# Designing an Antibody Surface for a Bacterial Ribosomal Subunit Interface Protein

The target is a bacterial ribosomal subunit interface protein, and the site on it poses a mixed chemical problem. Greasy side chains lie beside polar ones, a positively charged lysine stands in a glycine-bearing loop, and acidic residues sit on the helices. A binder must cover the nonpolar patches without leaving the polar and charged groups unanswered. Here the binder is an antibody Fv, with one heavy and one light chain. Every structure and every binding outcome below is computed from modelled complexes, not measured.

Target sequence: MQVQINTDKNIKGGVPLSNHVQALLETRLHRYRDRLTRIEAHLSDENGHKSGSGGDDKRCVMEARPRGLHPLAVTHVAGNLDQALTGACEKLERLLESTLSQLDDPRGKPLENFD

Starting antibody, heavy then light chain: VH: QVQLPESGPRLVKPSETLSLTCSVSGESISSSFRKWTWIRQHPGKGLEWIGNIYGEVFINYSPSLKTRLTISIDTSKNQFYLRLNSATAADTAVYYCARGRITGPTPPTATTIMDVWGQGTTVTVSS VL: DIVMTQSPLSLPVTPGEPASISCRSSQSLVGYFGGNYLDWYLQKPGQSPQLLIYLVSKRFSGVPDRFSGSGSGTYFTLKISRVEAEDVGVYYCMQMDLLPLTFGQGTKVEIK

Co-folded model of the target and the binder:
């Protein structure tokens, strides 16, 4: 699967950020690597208008492209970029699990073993 | 011990393809958190990063070489490859393969280090 | 591309004396997470490069403590507290912040 990372102007992209995202996705989504053609991560800093530290102003949108399906997307907002990435990745893992398990285990009941 | 011997022709004619193999021994090339890397050193000059491959499909190329460059991997042979089309005398160099290892799970302490290098192979592009 | 500029390019040394090499980058090497992504390599005569220091100041496994690194942003220094004969070779800084990865020109350290 291919991984593409996009950032807005408020977030410095680069090798360290790309390495972190790639390592996170490999750790958490490795079992889906043959089911996906692409994962995109879009990182943004939503608001600098509030004074002081904190608030949930880092946003991560993750989009996965399963083979033969429409894209799946999740969003997570958090107080720092690592938390935004981790939260989005967990949401995407759950969405992939539910979506792809339905395809792997058709809605019928498990067949009884007759042979 | 992880070792990364390079191999391939030592002499390449201009306009032909420069092809090199890096054989990985001492670990699986499919090990997680590995960026398998090519670097070259021109005669009497410094080091130039060529590109790397992470996993089987995540490839980065130096922009100056990108139009002529292919990096690939064969996990069954535990090898990765460099192919540079349309070779010129400017491609004469010592070519190194290196292991780029991601050092930790969390920023800012995570980085990539080139912690194992091959011995280098000299390629001359000449008539 | 981030240009890495080393000084000096040639450094004759007397064994037992300290040595210092500087490296400047054309832009900040501070990544989003606050780390400074600058490494040092040594290429001894007839050998492949070997990692000495990463993340400015972290010594790689097996590297003697006479080697130390410091700096931030765009200016970095490698110091050898007491040069030994085995320390001869070409020292390179390298940035790990943006692609393409780029090296300094090298500093040749040799015995006077």
């Amino acid at each position: 699967m291919q991984v593409q990372i996009n950032t807005d102007k408020n977030i410095k992209g680069g090798v360290p950020l790309s390495n972190h995202v790639q390592a996170l996705l490999e750790t958490r989504l490795h079992r889906y690597r043959d089911r996906l053609t692409r994962i995109e991560a879009h990182l943004s800093d939503e608001n600098g208008h509030k004074s002081g530290s904190g608030g949930d102003d880092k946003r991560c949108v993750m989009e996965a492209r399963p083979r033969g399906l429409h894209p799946l997307a999740v969003t997570h907002v958090a107080g720092n970029l690592d938390q935004a990435l981790t939260g989005a990745c967990e949401k995407l893992e759950r969405l992939l699990e539910s979506t792809l398990s339905q395809l792997d285990d058709p809605r019928g009941k498990p067949l009884e073993n007759f042979d | 011990q992880v070792q990364l011997p390079e191999s391939g022709p030592r002499l390449v004619k201009p306009s032909e393809t420069l092809s090199l193999t890096c054989s990985v021994s001492g670990e699986s090339i499919s090990s997680s958190f590995r960026k398998w890397t090519w670097i070259r050193q021109h005669p009497g000059k410094g080091l130039e990063w060529i590109g790397n491959i992470y996993g089987e499909v995540f490839i980065n190329y130096s922009p100056s070489l990108k139009t002529r460059l292919t990096i690939s991997i064969d996990t069954s042979k535990n090898q990765f490859y460099l192919r540079l089309n349309s070779a010129t005398a400017a491609d004469t160099a010592v070519y190194y393969c290196a292991r780029g290892r991601i050092t930790g799970p969390t920023p800012p302490t995570a980085t990539t280090i080139m912690d194992v290098w091959g011995q280098g192979t000299t390629v001359t592009v000449s008539s | 591309d981030i240009v890495m500029t080393q000084s000096p390019l040639s450094l004759p040394v007397t064994p037992g004396e300290p040595a210092s090499i500087s490296c400047r980058s054309s832009q900040s090497l501070v990544g989003y997470f606050g780390g400074n992504y600058l490494d040092w390599y040594l290429q001894k005569p007839g050998q492949s490069p070997q990692l000495l220091i990463y993340l400015v100041s972290k010594r790689f496994s097996g590297v003697p403590d006479r080697f130390s690194g410091s700096g931030s942003g765009t200016y970095f220094t490698l110091k050898i507290s007491r040069v030994e004969a085995e320390d001869v070779g070409v020292y390179y800084c390298m940035q790990m912040d943006l692609l393409p990865l780029t090296f300094g020109q090298g500093t040749k350290v040799e015995i006077k």

Numbering runs sequentially along each chain. At the start, heavy F33, Y54 and F58 cover target A23, Q22 and Q2/V3, while heavy K35 hydrogen-bonds to target N19 and Q22. Light Y32, F33 and Y37 lie over target I11, L17, H20, L81 and P16, and light D97 forms a salt bridge with target K12. Each mutant below is compared with the incumbent, the best design so far.

1. **Problem:** What happens when light Y37Q/L98K changes one residue in CDR-L1 and one in CDR-L3? **Solution:** The mutant is predicted to be strongly deleterious, so the starting design remains the incumbent. Light Y37 had rested against target P16, and light L98 had only grazed target G13, G14 and V15. With both edits, the model no longer places the antibody reliably. One inference is that K98 brings a positive charge close to target K12, which is also positive.

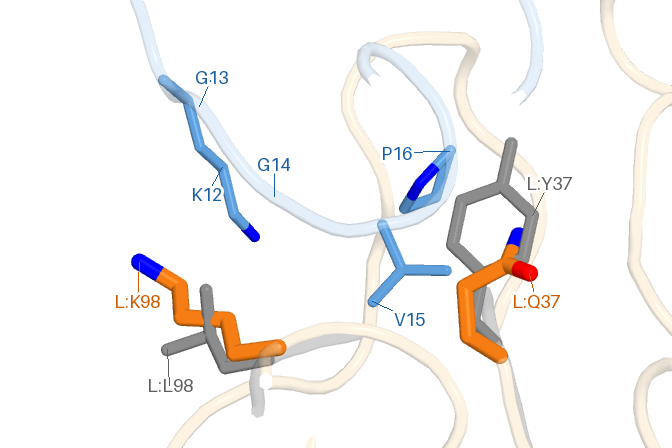
Close-up of light L98K and Y37Q near target K12, G13, G14, V15 and P16, with old side chains gray, new ones orange and target residues blue. Dashes in these pictures mark polar contacts in a single prediction; the discussion ignores those that don't recur across predictions.

2. **Problem:** How does the site respond to heavy F33L/E56P/I102L with light M96L, four edits spread over four loops? **Solution:** Predicted affinity hardly moves; the edits are neutral together and are not carried forward. Heavy L33 still covers target A23 and adds contact with target E26, and heavy L102 sits more firmly on target N19 and A23. Light L96, however, only skims target V15, which M96 had covered. Heavy residue 56 has no lasting target contact either way. Gains and losses of nonpolar contact may roughly cancel.

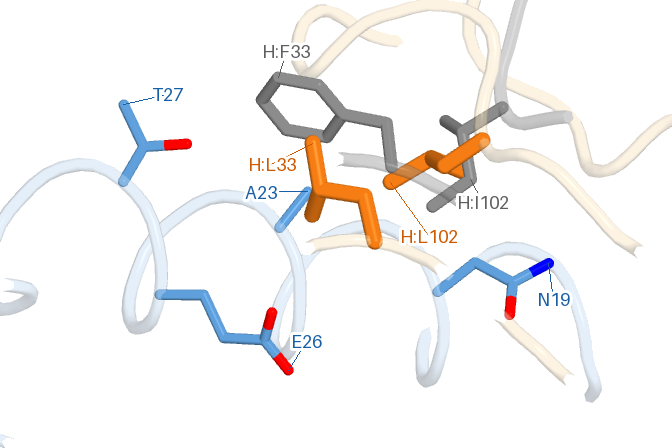
Close-up of heavy F33L and I102L near target N19, A23, E26 and T27.

3. **Problem:** What does light Y32D/D97A do, adding an acid in CDR-L1 while removing one from CDR-L3? **Solution:** This mutant is predicted to be beneficial and becomes the incumbent. Light Y32 had covered target I11 and L81; D32 instead hydrogen-bonds to the backbone of target G13 and touches L17 and L81. Light A97 gives up the salt bridge with target K12 but keeps its backbone pairing with target V15. The new polar contact at residue 32 may outweigh the lost salt bridge, though the pair does not separate the two effects.

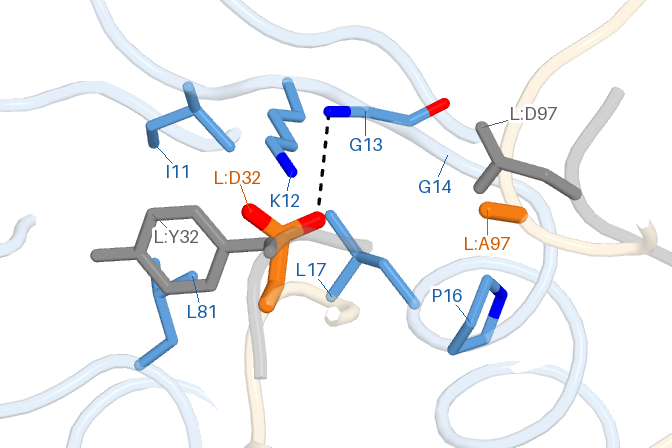
Close-up of light Y32D and D97A near target I11, K12, G13, G14, P16, L17 and L81.

4. **Problem:** Can the interface accept heavy K35A/light F33Y, which shortens a CDR-H1 side chain and adds a hydroxyl in CDR-L1? **Solution:** Predicted affinity falls sharply, and the incumbent stands. Heavy K35 had hydrogen-bonded to target N19, while light F33 had nestled among target L17, H20, L81 and D82. The mutant has no dependable modelled placement, so its new contacts cannot be read. A35 has no side-chain group able to hydrogen-bond, which may contribute, but the share of each edit is unknown.

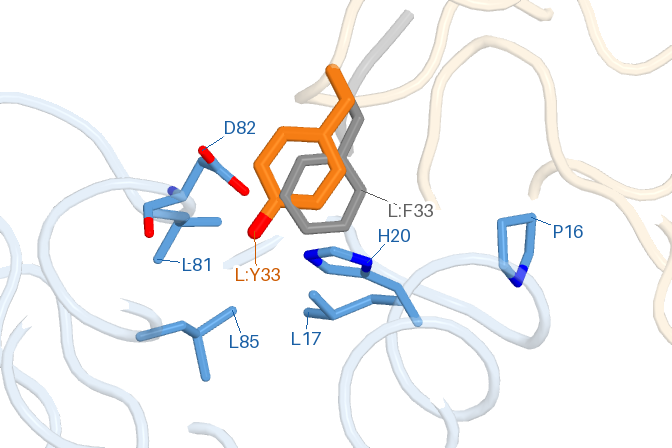
Close-up of light F33Y near target P16, L17, H20, L81, D82 and L85.

5. **Problem:** What follows from heavy T111V with light V30T/D32L/Y37W, one edit in CDR-H3 and three in CDR-L1? **Solution:** Strongly deleterious is the prediction, and none of the four edits is kept. In the incumbent, the backbone of light V30 hydrogen-bonds to target K12, the side chain of light D32 reaches the backbone of target G13, and light Y37 meets target P16. Heavy T111 only brushes target N19. The mutant's placement is unreliable. Leucine cannot replace aspartate's hydrogen bond, a plausible part of the loss.

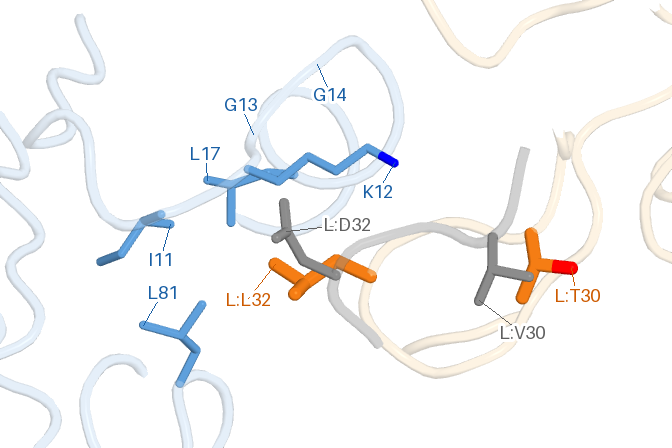
Close-up of light D32L and V30T near target I11, K12, G13, G14, L17 and L81.

6. **Problem:** Does heavy K35Y/A110F, which puts aromatic rings in CDR-H1 and CDR-H3, suit this surface? **Solution:** The model predicts a large drop in affinity, leaving the incumbent unchanged. Heavy K35 had hydrogen-bonded to target N19; heavy A110 had made no lasting contact. No trustworthy arrangement emerges for the mutant, so the contacts cannot assign blame. Tyrosine does lack lysine's positive charge, which may matter at residue 35.

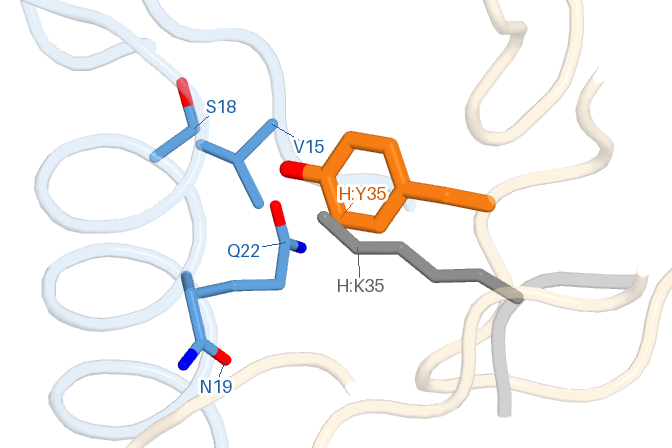
Close-up of heavy K35Y near target V15, S18, N19 and Q22.

7. **Problem:** What is the effect of heavy S32G/light G31P, one small edit in each chain's first CDR? **Solution:** Together they are predicted to be strongly deleterious, and the incumbent is retained. Heavy residue 32 lightly touches target E26 before and after. Light P31 gains contact with target P16, yet two neighbours lose their hydrogen bonds: V30 to target K12, and D32 to the backbone of target G13. The added nonpolar contact probably does not repay those polar losses.

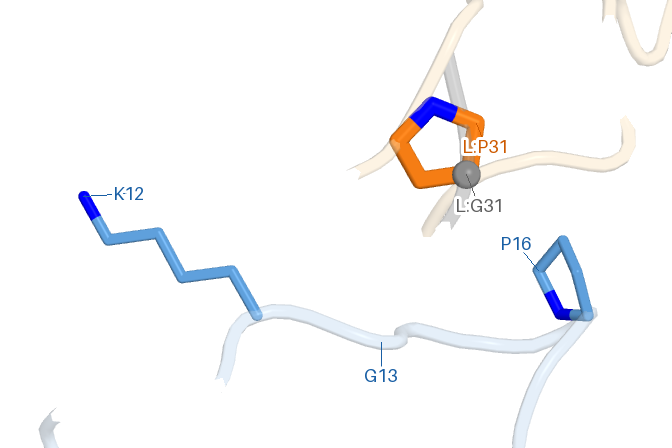
Close-up of light G31P near target K12, G13 and P16.

8. **Problem:** What changes with heavy K35R/E56S, which keeps a positive charge in CDR-H1 and removes a negative one from CDR-H2? **Solution:** Predicted affinity rises, and both edits enter the incumbent. Heavy K35 had bonded to target N19 alone. R35 hydrogen-bonds to target S18 and Q22 and to the backbone of S18. Heavy E56 had no lasting contact, whereas S56 hydrogen-bonds to the backbone of target M1. Arginine's larger polar group may explain part of the gain, but S56 could contribute too.

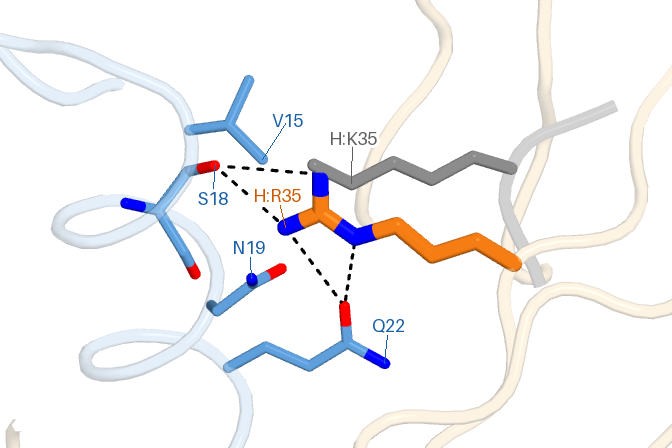
Close-up of heavy K35R near target V15, S18, N19 and Q22.

9. **Problem:** How does the incumbent fare with heavy R34G/R35K/Y54F and light D32F? **Solution:** The four edits are predicted to be strongly deleterious and are dropped. Heavy G34 loses a backbone hydrogen bond to target Q22, and K35 returns to a single bond with target N19. Heavy F54 still covers target Q22 and E26 but loses the hydrogen bond to E26. Light F32 turns to target I11, L17 and L81, giving up bonds to the backbone of K12, G13 and G14. The broad loss of polar contact is a likely factor, with no single edit isolated.

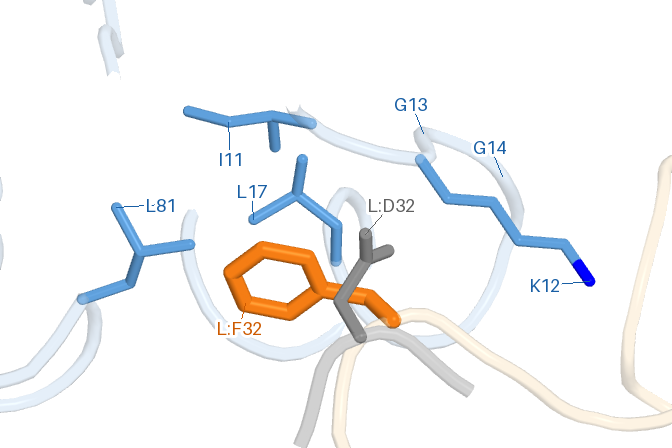
Close-up of light D32F near target I11, K12, G13, G14, L17 and L81.

10. **Problem:** Is light F33I/L98W, which removes an aromatic ring from CDR-L1 and adds one to CDR-L3, compatible with the site? **Solution:** A steep fall in affinity is predicted, so the incumbent holds. Light F33 had touched target P16, L17, H20, L81 and D82; I33 loses the last two. Light W98 gains contact with target K12 and G14, but heavy F58 and P108 lose contacts elsewhere. Isoleucine's smaller, non-aromatic side chain may fill the pocket less well, although W98 could also be responsible.

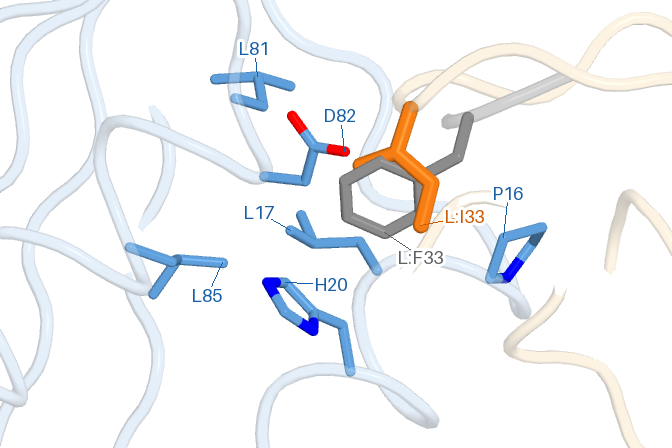
Close-up of light F33I near target P16, L17, H20, L81, D82 and L85.

11. **Problem:** What results from heavy A110I with light M96S/A97D/L99H, four edits in the two third CDRs? **Solution:** The combination is predicted to be beneficial and becomes the incumbent. Heavy I110 now covers target N19 and H20, where A110 had only grazed N19. Light D97 restores the salt bridge with target K12 and keeps the backbone pairing with V15. Light S96 loses most of its contact with V15, while H99 retains the contact L99 had. The larger nonpolar side chain at heavy 110 may help, but the credit cannot be divided.

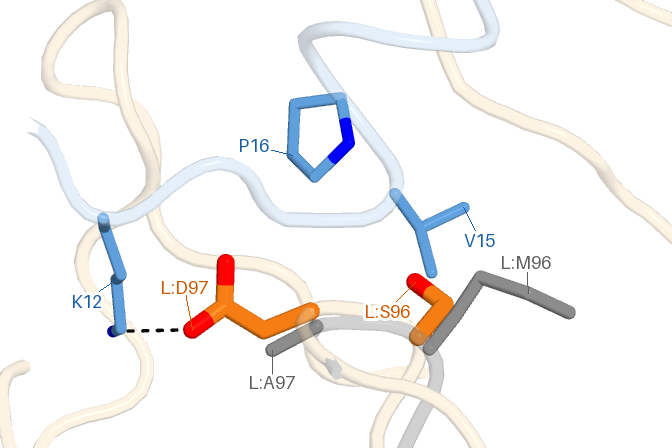
Close-up of light A97D and M96S near target K12, V15 and P16.

12. **Problem:** Do heavy F33Y/light S28T, each adding a little to a side chain in a first CDR, alter binding? **Solution:** They are predicted to be neutral, and the incumbent is kept. Heavy Y33 stays against target A23 and E26, though it loses contact with T27 and its backbone hydrogen bond to E26. Light T28 keeps the backbone hydrogen bond to target K12. Retaining an aromatic ring over A23 may be enough to hold affinity level.

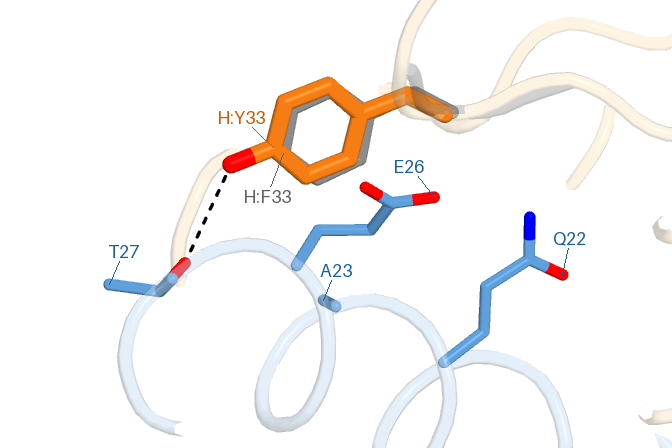
Close-up of heavy F33Y near target Q22, A23, E26 and T27.

13. **Problem:** What does heavy R35V/light V30W do, trading a charged side chain for a nonpolar one and enlarging another? **Solution:** This mutant is predicted to be deleterious, though less severely than many others, and the incumbent remains. Heavy R35 had hydrogen-bonded to target S18, N19 and Q22; V35 makes no lasting contact. Heavy Y54 shifts towards S18 and N19, losing E26. Light W30 keeps its backbone bond to K12. Valine's inability to hydrogen-bond through its side chain is the likelier cause.

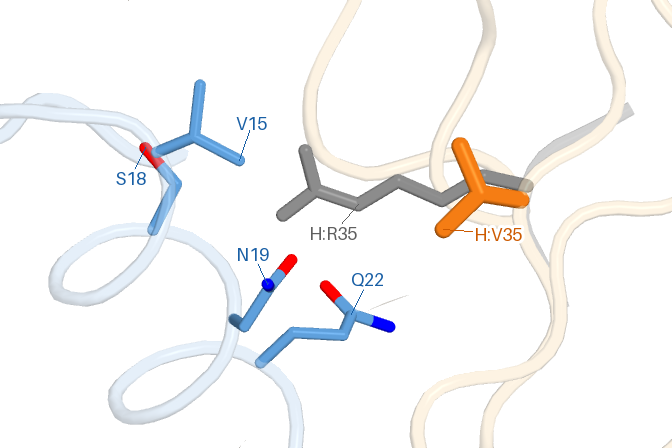
Close-up of heavy R35V near target V15, S18, N19 and Q22.

14. **Problem:** Can heavy Y54Q/light S96F serve the site, with an aromatic ring lost from CDR-H2 and one gained in CDR-L3? **Solution:** Predicted affinity falls heavily, and neither edit is carried forward. Heavy Y54 had covered target Q22 and E26 and hydrogen-bonded to E26; Q54 bonds only to Q22. Light F96 gains a firm contact with V15, but heavy R35 loses its bond to the backbone of S18. The missing contact with E26 may weigh most, though F96 is not cleared.

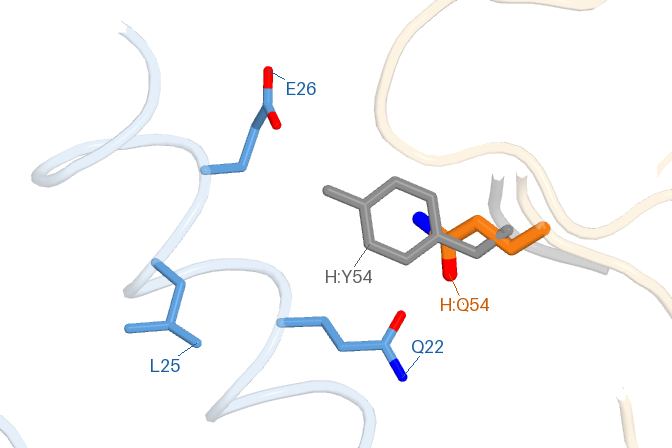
Close-up of heavy Y54Q near target Q22, L25 and E26.

15. **Problem:** What comes of heavy R35K/F58R with light S28N/Y37F? **Solution:** The mutant is predicted to be strongly deleterious, and the incumbent stays in place. Heavy K35 keeps only a bond to target N19. Heavy F58 had lain over target V3, I5 and S18, which R58 merely skims. Light N28 loses the backbone bond to K12, while F37 still meets P16. Putting a charge beside nonpolar V3 and I5 is a reasonable suspect, but the four edits are not separated.

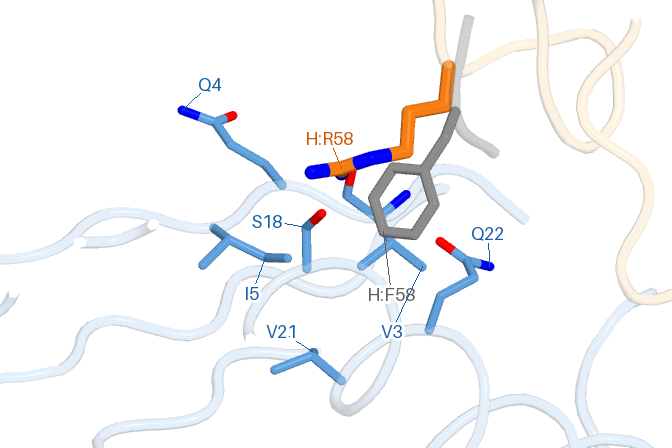
Close-up of heavy F58R near target V3, Q4, I5, S18, V21 and Q22.

The overall best is the mutant from problem 11, predicted to be far better than the starting design. It differs from the start by heavy K35R/E56S/A110I and light Y32D/M96S/L99H; light residue 97 is again the original aspartate.

Final antibody, heavy then light chain: VH: QVQLPESGPRLVKPSETLSLTCSVSGESISSSFRRWTWIRQHPGKGLEWIGNIYGSVFINYSPSLKTRLTISIDTSKNQFYLRLNSATAADTAVYYCARGRITGPTPPTITTIMDVWGQGTTVTVSS VL: DIVMTQSPLSLPVTPGEPASISCRSSQSLVGDFGGNYLDWYLQKPGQSPQLLIYLVSKRFSGVPDRFSGSGSGTYFTLKISRVEAEDVGVYYCMQSDLHPLTFGQGTKVEIK

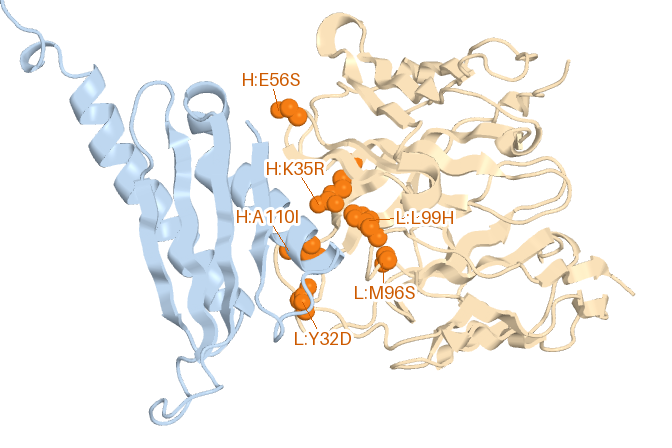
The whole final complex, with the target pale blue, the binder pale orange and the side chains that differ from the start as orange spheres.

What does this target want from a binder? The predictions favor a long, positively charged, hydrogen-bonding side chain at heavy 35, facing target S18, N19 and Q22. Arginine is in the best design; alanine, tyrosine and valine appear only in losing mutants, as does a return to lysine. They also favor tyrosine at heavy 54 for target Q22 and E26, and a nonpolar aromatic at heavy 58 over V3 and I5. Heavy 33 is more forgiving, since leucine and tyrosine both appear in neutral mutants.

On the light chain, the predictions favor aspartate at 32, facing the backbone of target K12, G13 and G14, and phenylalanine at 33 among P16, L17, H20 and L81. Tyrosine at 37 is the safer choice beside P16, although its replacements were never tried alone. The value of aspartate at 97 is unsettled: both its removal and its return came in beneficial mutants. Heavy I110 and S56 also look favorable, but each arrived with other edits.

The patterns to avoid are a nonpolar side chain at light 32, proline at light 31, a charge at heavy 58, and lysine or tryptophan at light 98. Because every mutant combined at least two edits, these are leads to test singly, not settled rules.